Target, the ATPase SWSAP1 from Eutheria: MPAAGPPLLLLGTPGSGKTALLFAAALEAAGEGQGPVLFLTRRPLQSMPRGTGTTLDPMRLQKIRFQYPPSTRELFRLLCSAHEAPGPAPSLLLLDGLEEYLAEDPEPQEAAYLIALLLDTAAHFSHRLGPGRDCGLMVALQTQEEAGSGDVLHLALLQRYFPAQCWLQPDAPGPGEHGLRACLEPGGLGPRTEWWVTFRSDGEMMIAPWPTQAGDPSSGKGSSSGGQP

Starting design, an 88-residue minibinder: MVEDKPFGAMKILRLNRYMSRVGNSEEEKEERVDDLMELKKNLTLELVKKILDDMKKTNKKLPGDKKLKELIKEAEEFYEEFKKEEEQ

In silico complex, binder last:
């Protein structure tokens, strides 16, 4: 099986779909013969995120270990004692809401310390998993629409630790549809790609190339596969 | 200078994290968390020195641990650079 991808930073404003995408990634990583997954969030999920479908696979859900450290100190305690955690090492570590563990106006080093601890924890889990398996890392960070100076400095630091970044924006497509535009910055020399993520009425998450690429999702390859809904 | 401090902090954080792997008592675990909380809040020469001294004591208990020696060397280099910048 291919190795896990690089650490991924998921960025977006409130309501941009970060939690839904993280949860979808957790379910995917919890497939048959995969997992477990460690999902860290300060706030328990109040309802299932969109894109999980009307029927959750309970076997996958059972492989997702949710933990809710209520403070930065408890998060640090959890991460520092990860080597003592019972059971199999996770193959994916997720943190939803990195900003929930930072001061309101954090110094750049504050974010770097927390990110470094997360990276070191994922590396420890990769060592426990053994050859041929790696623990992935996905972290969601809420961006603010402020015209402040802090975002530029934090982006430079984030790029040192997260070569792969995914920017989420609420979609702009037609009326009655809900979705988001996902821009993947793969880091290094990889190409930037853009995707349209939509949530169908049956609860499925659908991913398609954004229409400004080689094909228009409404007209291109769609006509050749017109037998599908 | 901003770039150097976060990079140097990673060296101290990795050293402190490594100590968490070798420490066993609940008091030692809590001290490591306290150090991390203080490091995140306020990176000072005093805190870096404290962590470095703790690691050197552990090195005496684990004299064959090559990874610990490597981490100590990197942290000492950071401490000396940090000390020179503070004297400016």
């Amino acid at each position: 099986m291919p190795a896990a991808g690089p650490p991924l930073l998921l960025l977006g404003t409130p309501g941009s779909g970060k939690t839904a995408l993280l949860f979808a990634a957790a379910l995917e990583a919890a497939g048959e013969g995969q997992g477990p997954v460690l999902f860290l969030t300060r706030r328990p999920l109040q309802s299932m995120p969109r894109g999980t479908g009307t029927t959750l696979d309970p076997m996958r859900l059972q492989k997702i270990r949710f933990q809710y450290p209520p403070s930065t100190r408890e998060l640090f305690r959890l991460l520092c004692s990860a080597h003592e955690a019972p059971g199999p090492a996770p193959s994916l570590l997720l943190l939803d809401g990195l900003e929930e563990y930072l001061a309101e106006d954090p110094e750049p080093q504050e974010a770097a310390y927390l990110i470094a601890l997360l990276l070191d924890t994922a590396a420890h889990f990769s060592h426990r998993l053994g050859p041929g398996r790696d623990c992935g890392l996905m972290v969601a960070l809420q961006t603010q629409e402020e015209a402040g100076s802090g975002d530029v400095l934090h982006l430079a630091l984030l790029q040192r630790y997260f070569p792969a970044q995914c920017w989420l924006q609420p979609d702009a497509p037609g009326p009655g549809e809900h979705g988001l535009r996902a821009c993947l910055e793969p880091g290094g020399l990889g190409p930037r790609t853009e995707w349209w993520v939509t949530f169908r009425s049956d609860g499925e998450m659908m991913i398609a190339p954004w229409p400004t690429q080689a094909g228009d999702p409404s007209s291109g390859k769609g006509s050749s596969s017109g037998g599908q809904p | 200078m901003v770039e150097d401090k976060p990079f140097g902090a990673m060296k101290i954080l990795r050293l402190n994290r490594y100590m968490s792997r070798v420490g066993n008592s609940e008091e030692e675990k809590e001290e490591r968390v306290d150090d991390l909380m203080e490091l995140k809040k306020n990176l000072t020469l005093e805190l870096v020195k404290k962590i470095l001294d703790d690691m050197k004591k552990t090195n005496k208990k684990l004299p064959g641990d090559k990874k610990l020696k490597e981490l100590i060397k990197e942290a000492e280099e950071f401490y000396e650079e940090f000390k020179k910048e503070e004297e400016q």

The site is a helical face of the target. Phe76, Cys80, Tyr113, Ala116 and Leu117 form a largely nonpolar patch, bordered by the charges of Arg73, Arg77, Glu84, Glu110 and Asp120. The binder lays its first two helices across this face. All structures and binding effects described here are computed predictions, not measurements. Each variant is built on the best design so far and compared with it.

## Binder position 6

The first variant has valine in place of Pro6, and it is predicted to bind the target better. The proline rests against the target's Ala112, whereas valine only grazes Ala112 and Leu157, so closer contact does not explain the gain. Valine restores a backbone amide hydrogen that proline lacks, which may suit the first helix. The edit is carried forward.

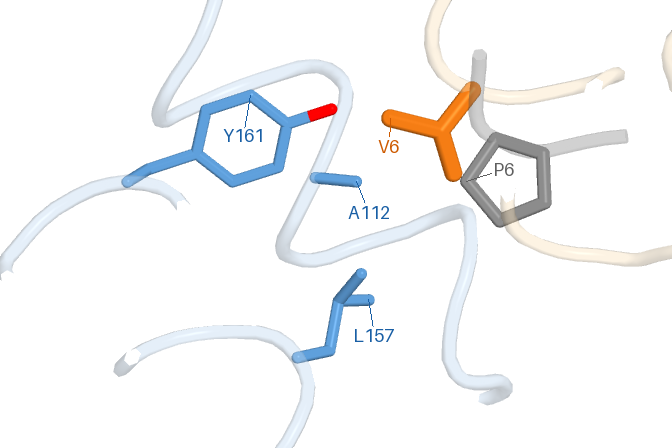
Valine in place of Pro6 near the target's Ala112, Leu157 and Tyr161, with the old side chain gray, the new one orange and target residues blue. Dashes in these pictures mark polar contacts in a single prediction; the description keeps to bonds found in a majority of the models.

## Binder position 75

According to the structural model, leucine in place of Ala75 decreases binding. The alanine, in the fourth helix, has no lasting contact with the target, yet the variant has no reliable docked arrangement. Interface contacts offer no explanation, though a larger side chain might disturb the binder's own packing. Alanine stays.

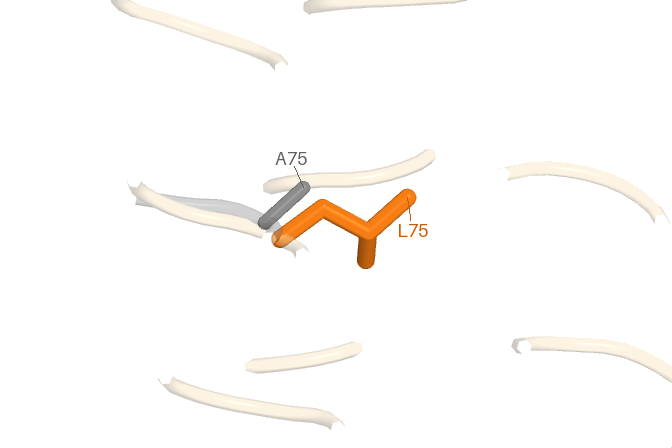
Leucine in place of Ala75, with no target residue near enough to draw.

## Binder position 29

Asparagine in place of Lys29 is predicted to destabilize the complex. The lysine, in the second helix, forms a salt bridge with the target's Glu84. Asparagine is shorter and neutral, and the variant's placement becomes uncertain. Loss of the charge pair is a plausible cause, and lysine is retained.

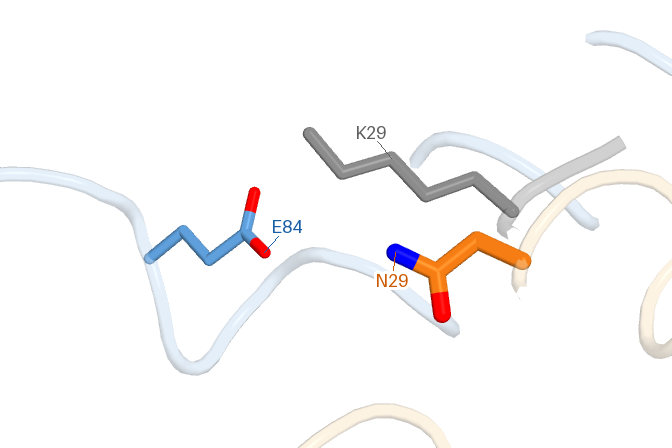
Asparagine in place of Lys29, beside the target's Glu84.

## Binder positions 2 and 75

Relative to the best design so far, isoleucine in place of Val2 with leucine in place of Ala75 seems to disfavor complex formation in the model. Neither original residue touches the target consistently, and the variant cannot be placed with confidence. Since the leucine is unfavorable alone, little can be learned about the isoleucine. Neither is kept.

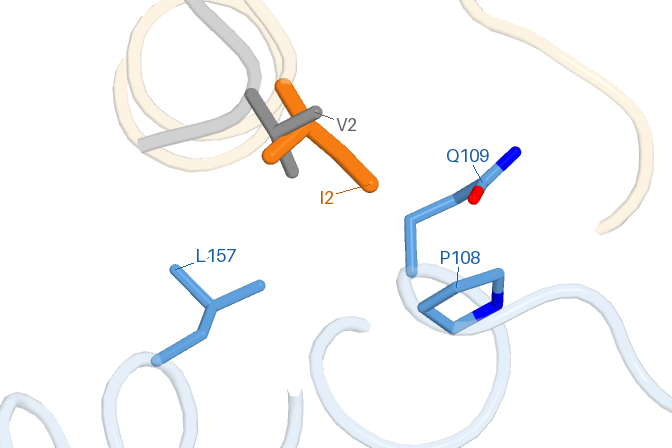
Isoleucine in place of Val2, near the target's Pro108, Gln109 and Leu157.

## Binder positions 21 and 40

For the variant with tyrosine in place of Arg21 and leucine in place of Lys40, the prediction is much worse binding. Arg21 lies against the target's His83. Lys40 does two jobs, packing on the target's Thr72, Phe76 and Glu110 and pairing its charge with Glu110. Leucine can offer packing but no charge, which may help explain why no dependable binding mode emerges, although the tyrosine could also contribute. Both edits are dropped.

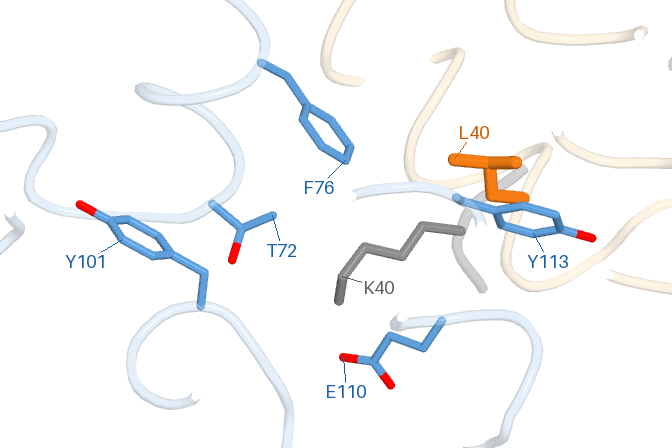
Leucine in place of Lys40, laid onto the earlier pose among the target's Thr72, Phe76, Glu110 and Tyr113.

## Binder positions 29 and 30

According to the model, arginine in place of Lys29 with glutamine in place of Glu30 decreases binding. The original pair makes salt bridges to the target, Lys29 with Glu84 and Glu30 with Arg73 and Arg77. In the variant the binder shifts, the arginine merely rests on Glu84, and the glutamine brushes that same residue.

Elsewhere, the binder's Val2 and Leu13 gain contact with the target's Gln109 and Asp120, while its Arg21 and Val33 lose contact with His83 and Arg73. The lost salt bridges probably outweigh the gains, and the pair is set aside.

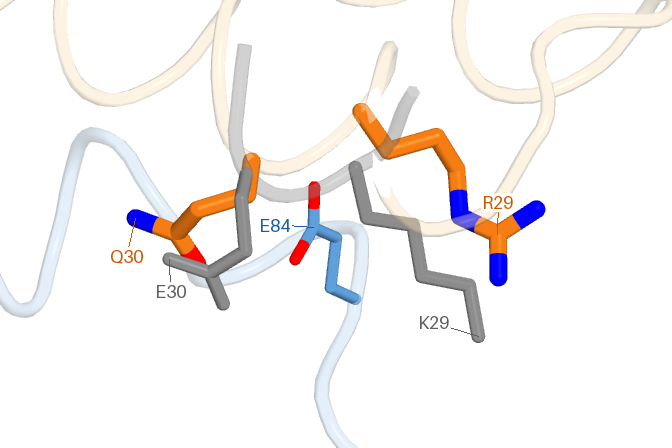
Arginine in place of Lys29 and glutamine in place of Glu30 near the target's Glu84, with the old binder laid onto the new pose.

## Binder position 43

The computed outcome of phenylalanine in place of Leu43 is a less stable complex. This loop residue only skims the target's Tyr113, and the aromatic ring adds just a glancing contact with Gln109. The extra bulk finds no snug fit, but the contacts do not show why it should do harm. Leucine remains.

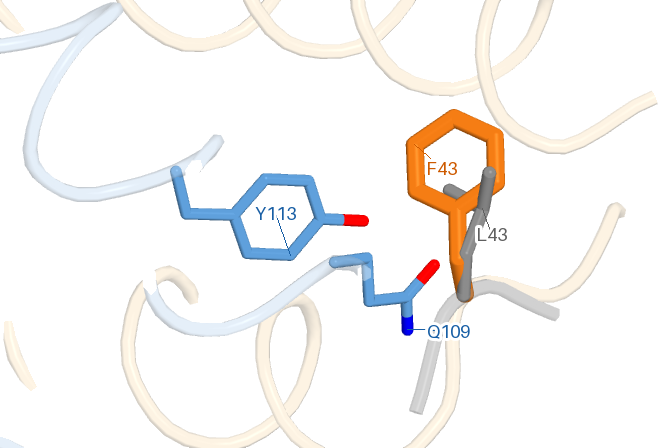
Phenylalanine in place of Leu43, near the target's Gln109 and Tyr113.

## Binder position 34

Against the best design so far, tryptophan in place of Asp34 is predicted to disfavor complex formation strongly. The aspartate joins the binder's Glu30 in pairing with the target's Arg73. Tryptophan can stack against arginine in principle, but this variant has no well-defined position on the target. A small, negatively charged partner appears to suit Arg73 better, and aspartate is kept.

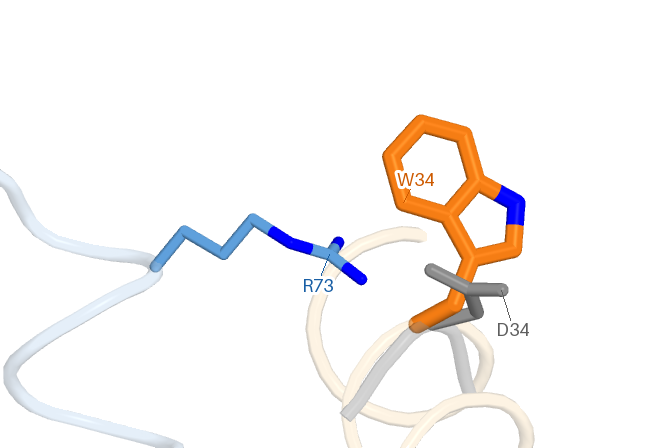
Tryptophan in place of Asp34, laid onto the earlier pose beside the target's Arg73.

## Binder position 9

The variant with proline in place of Ala9 is expected to bind the target worse. Both residues sit against the target's Tyr113, so the contact itself does not account for the difference. Proline within a helix removes a backbone hydrogen bond and tends to introduce a bend, which is the likelier cost. The edit is discarded.

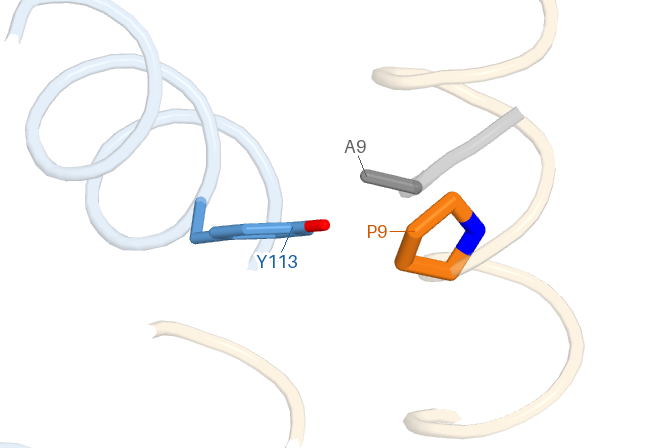
Proline in place of Ala9, beside the target's Tyr113.

## Binder positions 9 and 36

In the structural model, lysine in place of Ala9 with phenylalanine in place of Leu36 greatly decreases binding. Ala9 meets the target's Tyr113, and Leu36 meets its Phe76 and Cys80. Both replacements are larger, one is charged, and the resulting complex is poorly defined. Crowding of the nonpolar patch is a reasonable inference, though either edit could be responsible. Neither goes forward.

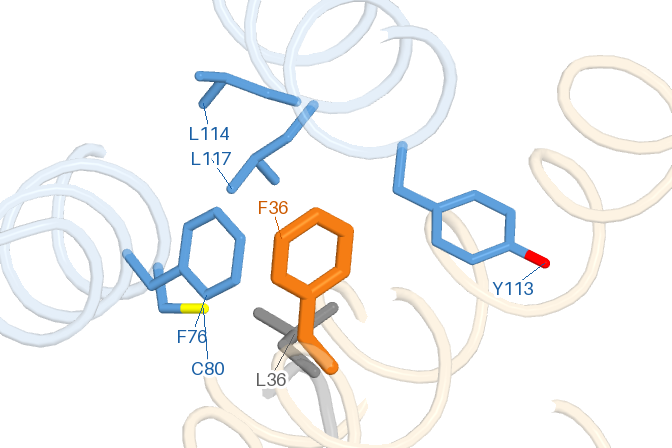
Phenylalanine in place of Leu36, laid onto the earlier pose near the target's Phe76, Cys80, Tyr113 and Leu117.

## Binder position 13

Lysine in place of Leu13 is predicted to destabilize the complex severely. The leucine projects from the first helix onto the target's Tyr113, and with lysine no convincing placement is found. Burying an ammonium group against a nonpolar surface means stripping away its water, a likely reason for so large a loss. Leucine stays.

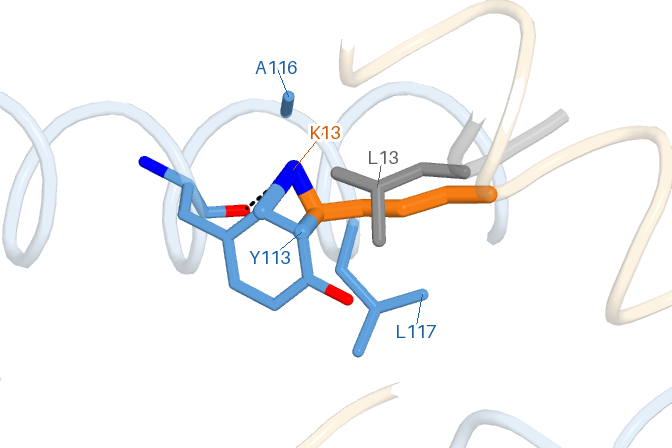
Lysine in place of Leu13, near the target's Tyr113, Ala116 and Leu117.

## Binder position 36

Compared with the best design so far, alanine in place of Leu36 seems to disfavor the modelled complex. Leucine covers the target's Phe76 and Cys80, and the alanine variant docks without confidence. A lone methyl group probably leaves that space unfilled, suggesting that the position needs size as well as nonpolar character. The edit is not adopted.

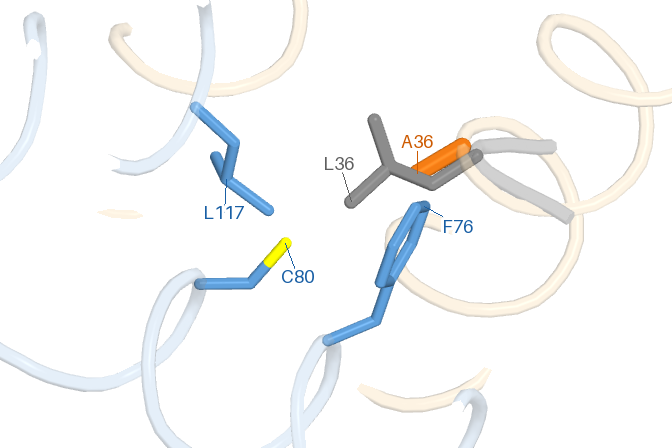
Alanine in place of Leu36, near the target's Phe76, Cys80 and Leu117.

## Binder positions 29 and 37

With arginine in place of both Lys29 and Met37, the design is predicted to bind much worse. Lys29 pairs with the target's Glu84, while Met37 lies across its Thr72, Arg73 and Phe76. The variant's orientation is unresolved. Arginine at 37 would bring a positive charge next to the target's Arg73, so repulsion is plausible, but the effect of arginine at 29 cannot be separated from it. Both are dropped.

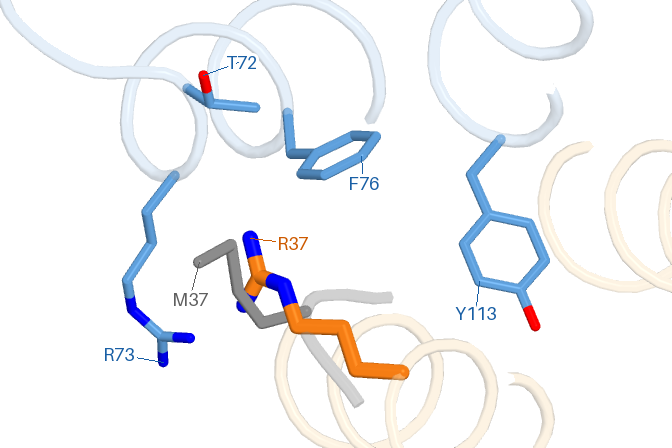
Arginine in place of Met37, near the target's Thr72, Arg73, Phe76 and Tyr113.

## Binder position 30

According to the model, arginine in place of Glu30 decreases binding. The glutamate bridges the target's Arg73 and Arg77, and reversing its charge leaves no trustworthy docked structure. Attraction presumably becomes repulsion. Together with the earlier glutamine variant, this points to a preference for an acid here, and glutamate is retained.

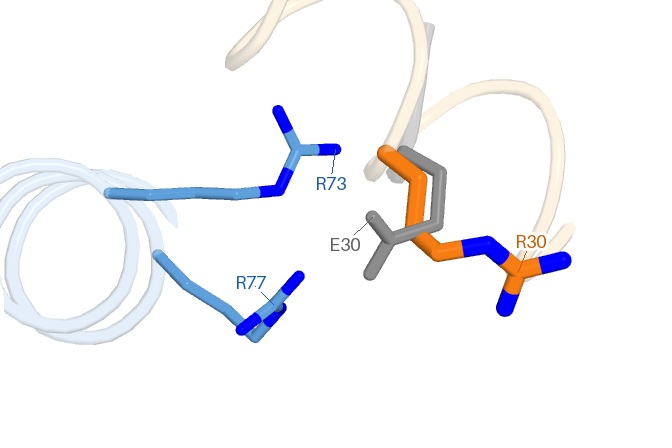
Arginine in place of Glu30, laid onto the earlier pose beside the target's Arg73 and Arg77.

## Binder positions 6 and 36

The predicted outcome of threonine in place of Val6 with lysine in place of Leu36 is a far less stable complex. Val6 has only light contact with the target's Ala112 and Leu157, whereas Leu36 sits on its Phe76 and Cys80. The variant cannot be positioned reliably. A charge on the nonpolar patch is the more obvious suspect, although the threonine is not tested alone. Neither edit is kept.

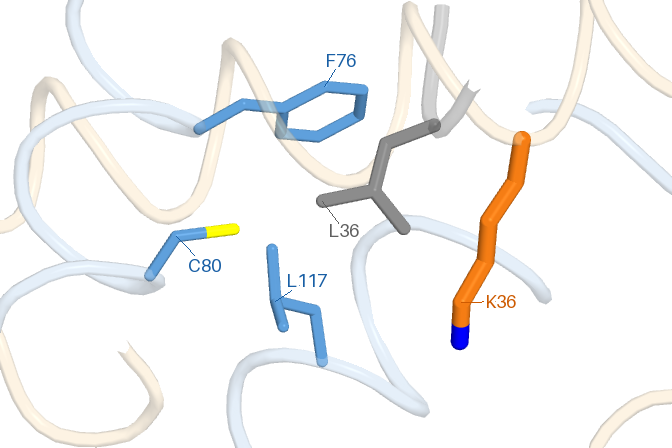
Lysine in place of Leu36, laid onto the earlier pose near the target's Phe76, Cys80 and Leu117.

## Binder positions 37 and 40

Relative to the best design so far, glutamine in place of Met37 with tyrosine in place of Lys40 is computed to disfavor complex formation strongly. Both original residues contact the target's Thr72 and Phe76, and Lys40 also pairs with its Glu110. No clear binding mode survives. Glutamine makes the packing surface more polar and tyrosine removes the charge, so either or both may be at fault. The pair is set aside.

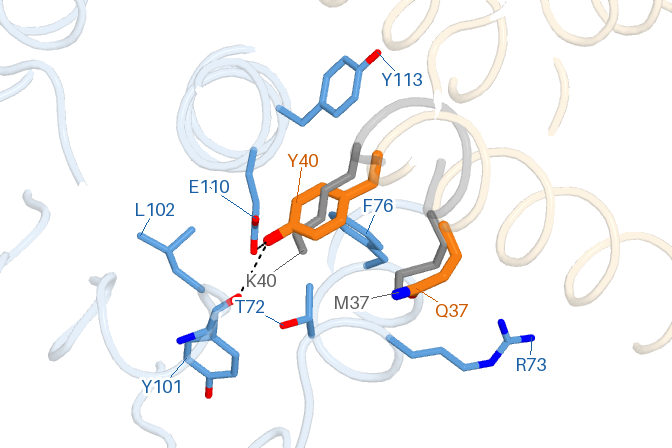
Glutamine in place of Met37 and tyrosine in place of Lys40, near the target's Thr72, Arg73, Phe76, Glu110 and Tyr113.

## Binder positions 10 and 67

The variant with arginine in place of Met10 and glutamate in place of Lys67 is predicted to bind the target much better. Met10 lies against the target's Ala116 and Tyr161, while the arginine rests on Asp120 without forming a salt bridge. Position 67, in the fourth helix, has no persistent target contact before or after.

The binder also shifts. Its Val2, Lys5 and Val6 now pack on the target's Gln109, Tyr113 and Ala116, respectively. In exchange, its Ser20 loses a backbone hydrogen bond to His83, Arg21 leaves His83, and Met37 leaves Thr72. A positive charge near Asp120 may encourage this reseating of the first helix, but neither edit is tested alone. Both are carried forward.

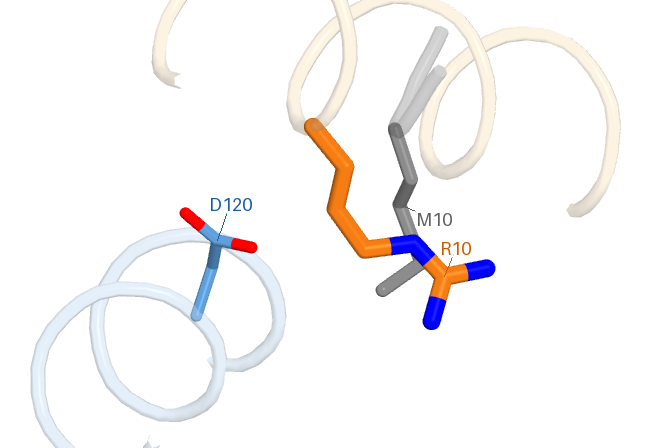
Arginine in place of Met10 beside the target's Asp120, with the old binder laid onto the new pose.

## Binder positions 13 and 34

According to the structural model, glutamine in place of Leu13 with serine in place of Asp34 greatly decreases binding. Leu13 now packs on the target's Cys80, Leu117 and Asp120. Glutamine instead lies against Tyr113 and hydrogen-bonds to its backbone. Serine reduces the salt bridge with the target's Arg73 to a hydrogen bond.

The binder's Val2, Lys5 and Val6 lose their recently gained contacts, although Val6 finds the target's Gln109 and Ala112, and Arg10 finds Ala116. The new hydrogen bonds appear to be poor substitutes for nonpolar burial and charge pairing, though the share of each edit is unknown. Neither is kept.

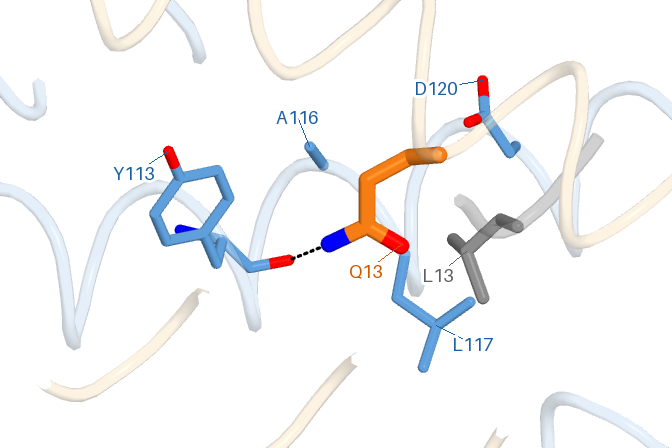
Glutamine in place of Leu13 near the target's Tyr113, Ala116, Leu117 and Asp120, with the old binder laid onto the new pose.

## What the target asks of a binder

The best design overall has valine in place of Pro6, arginine in place of Met10 and glutamate in place of Lys67. It is predicted to bind much better than the starting design, with a confidently modelled interface.

Its sequence: MVEDKVFGARKILRLNRYMSRVGNSEEEKEERVDDLMELKKNLTLELVKKILDDMKKTNKKLPGDKELKELIKEAEEFYEEFKKEEEQ

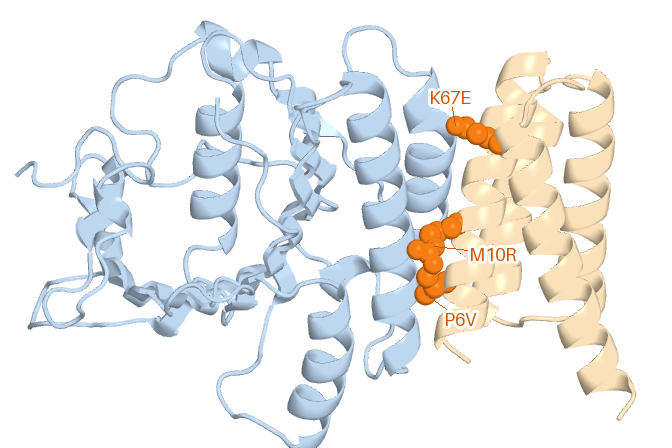
The whole final complex, with the target pale blue, the binder pale orange and the side chains that differ from the start as orange spheres.

The predictions favor a nonpolar center of well-matched size. The binder's Ala9, Leu13, Val33, Leu36, Met37 and Leu39 cover the target's Phe76, Cys80, Tyr113 and Leu117. The clearest evidence supports leucine at 13 and 36. Valine is preferred to proline at 6, and alanine to proline at 9.

Around that center, the predictions favor complementary charges. The binder's Glu30 and Asp34 face the target's Arg73, with Glu30 also reaching Arg77, while its Lys29 and Lys40 pair with Glu84 and Glu110. Arg10, favored in combination with Glu67, lies against the target's Asp120, to which the binder's Arg14 and Arg17 form salt bridges. The binder's Asn16 and Ser20 add hydrogen bonds around the target's Cys80, His83 and Glu84, though these last four binder positions are never varied.

The models argue against putting charged or polar groups in the nonpolar center, shrinking Leu36, removing or reversing the surrounding charge pairs, and placing proline in the first helix. They also disfavor phenylalanine at 43 and leucine at 75, even though those positions have little or no contact with the target.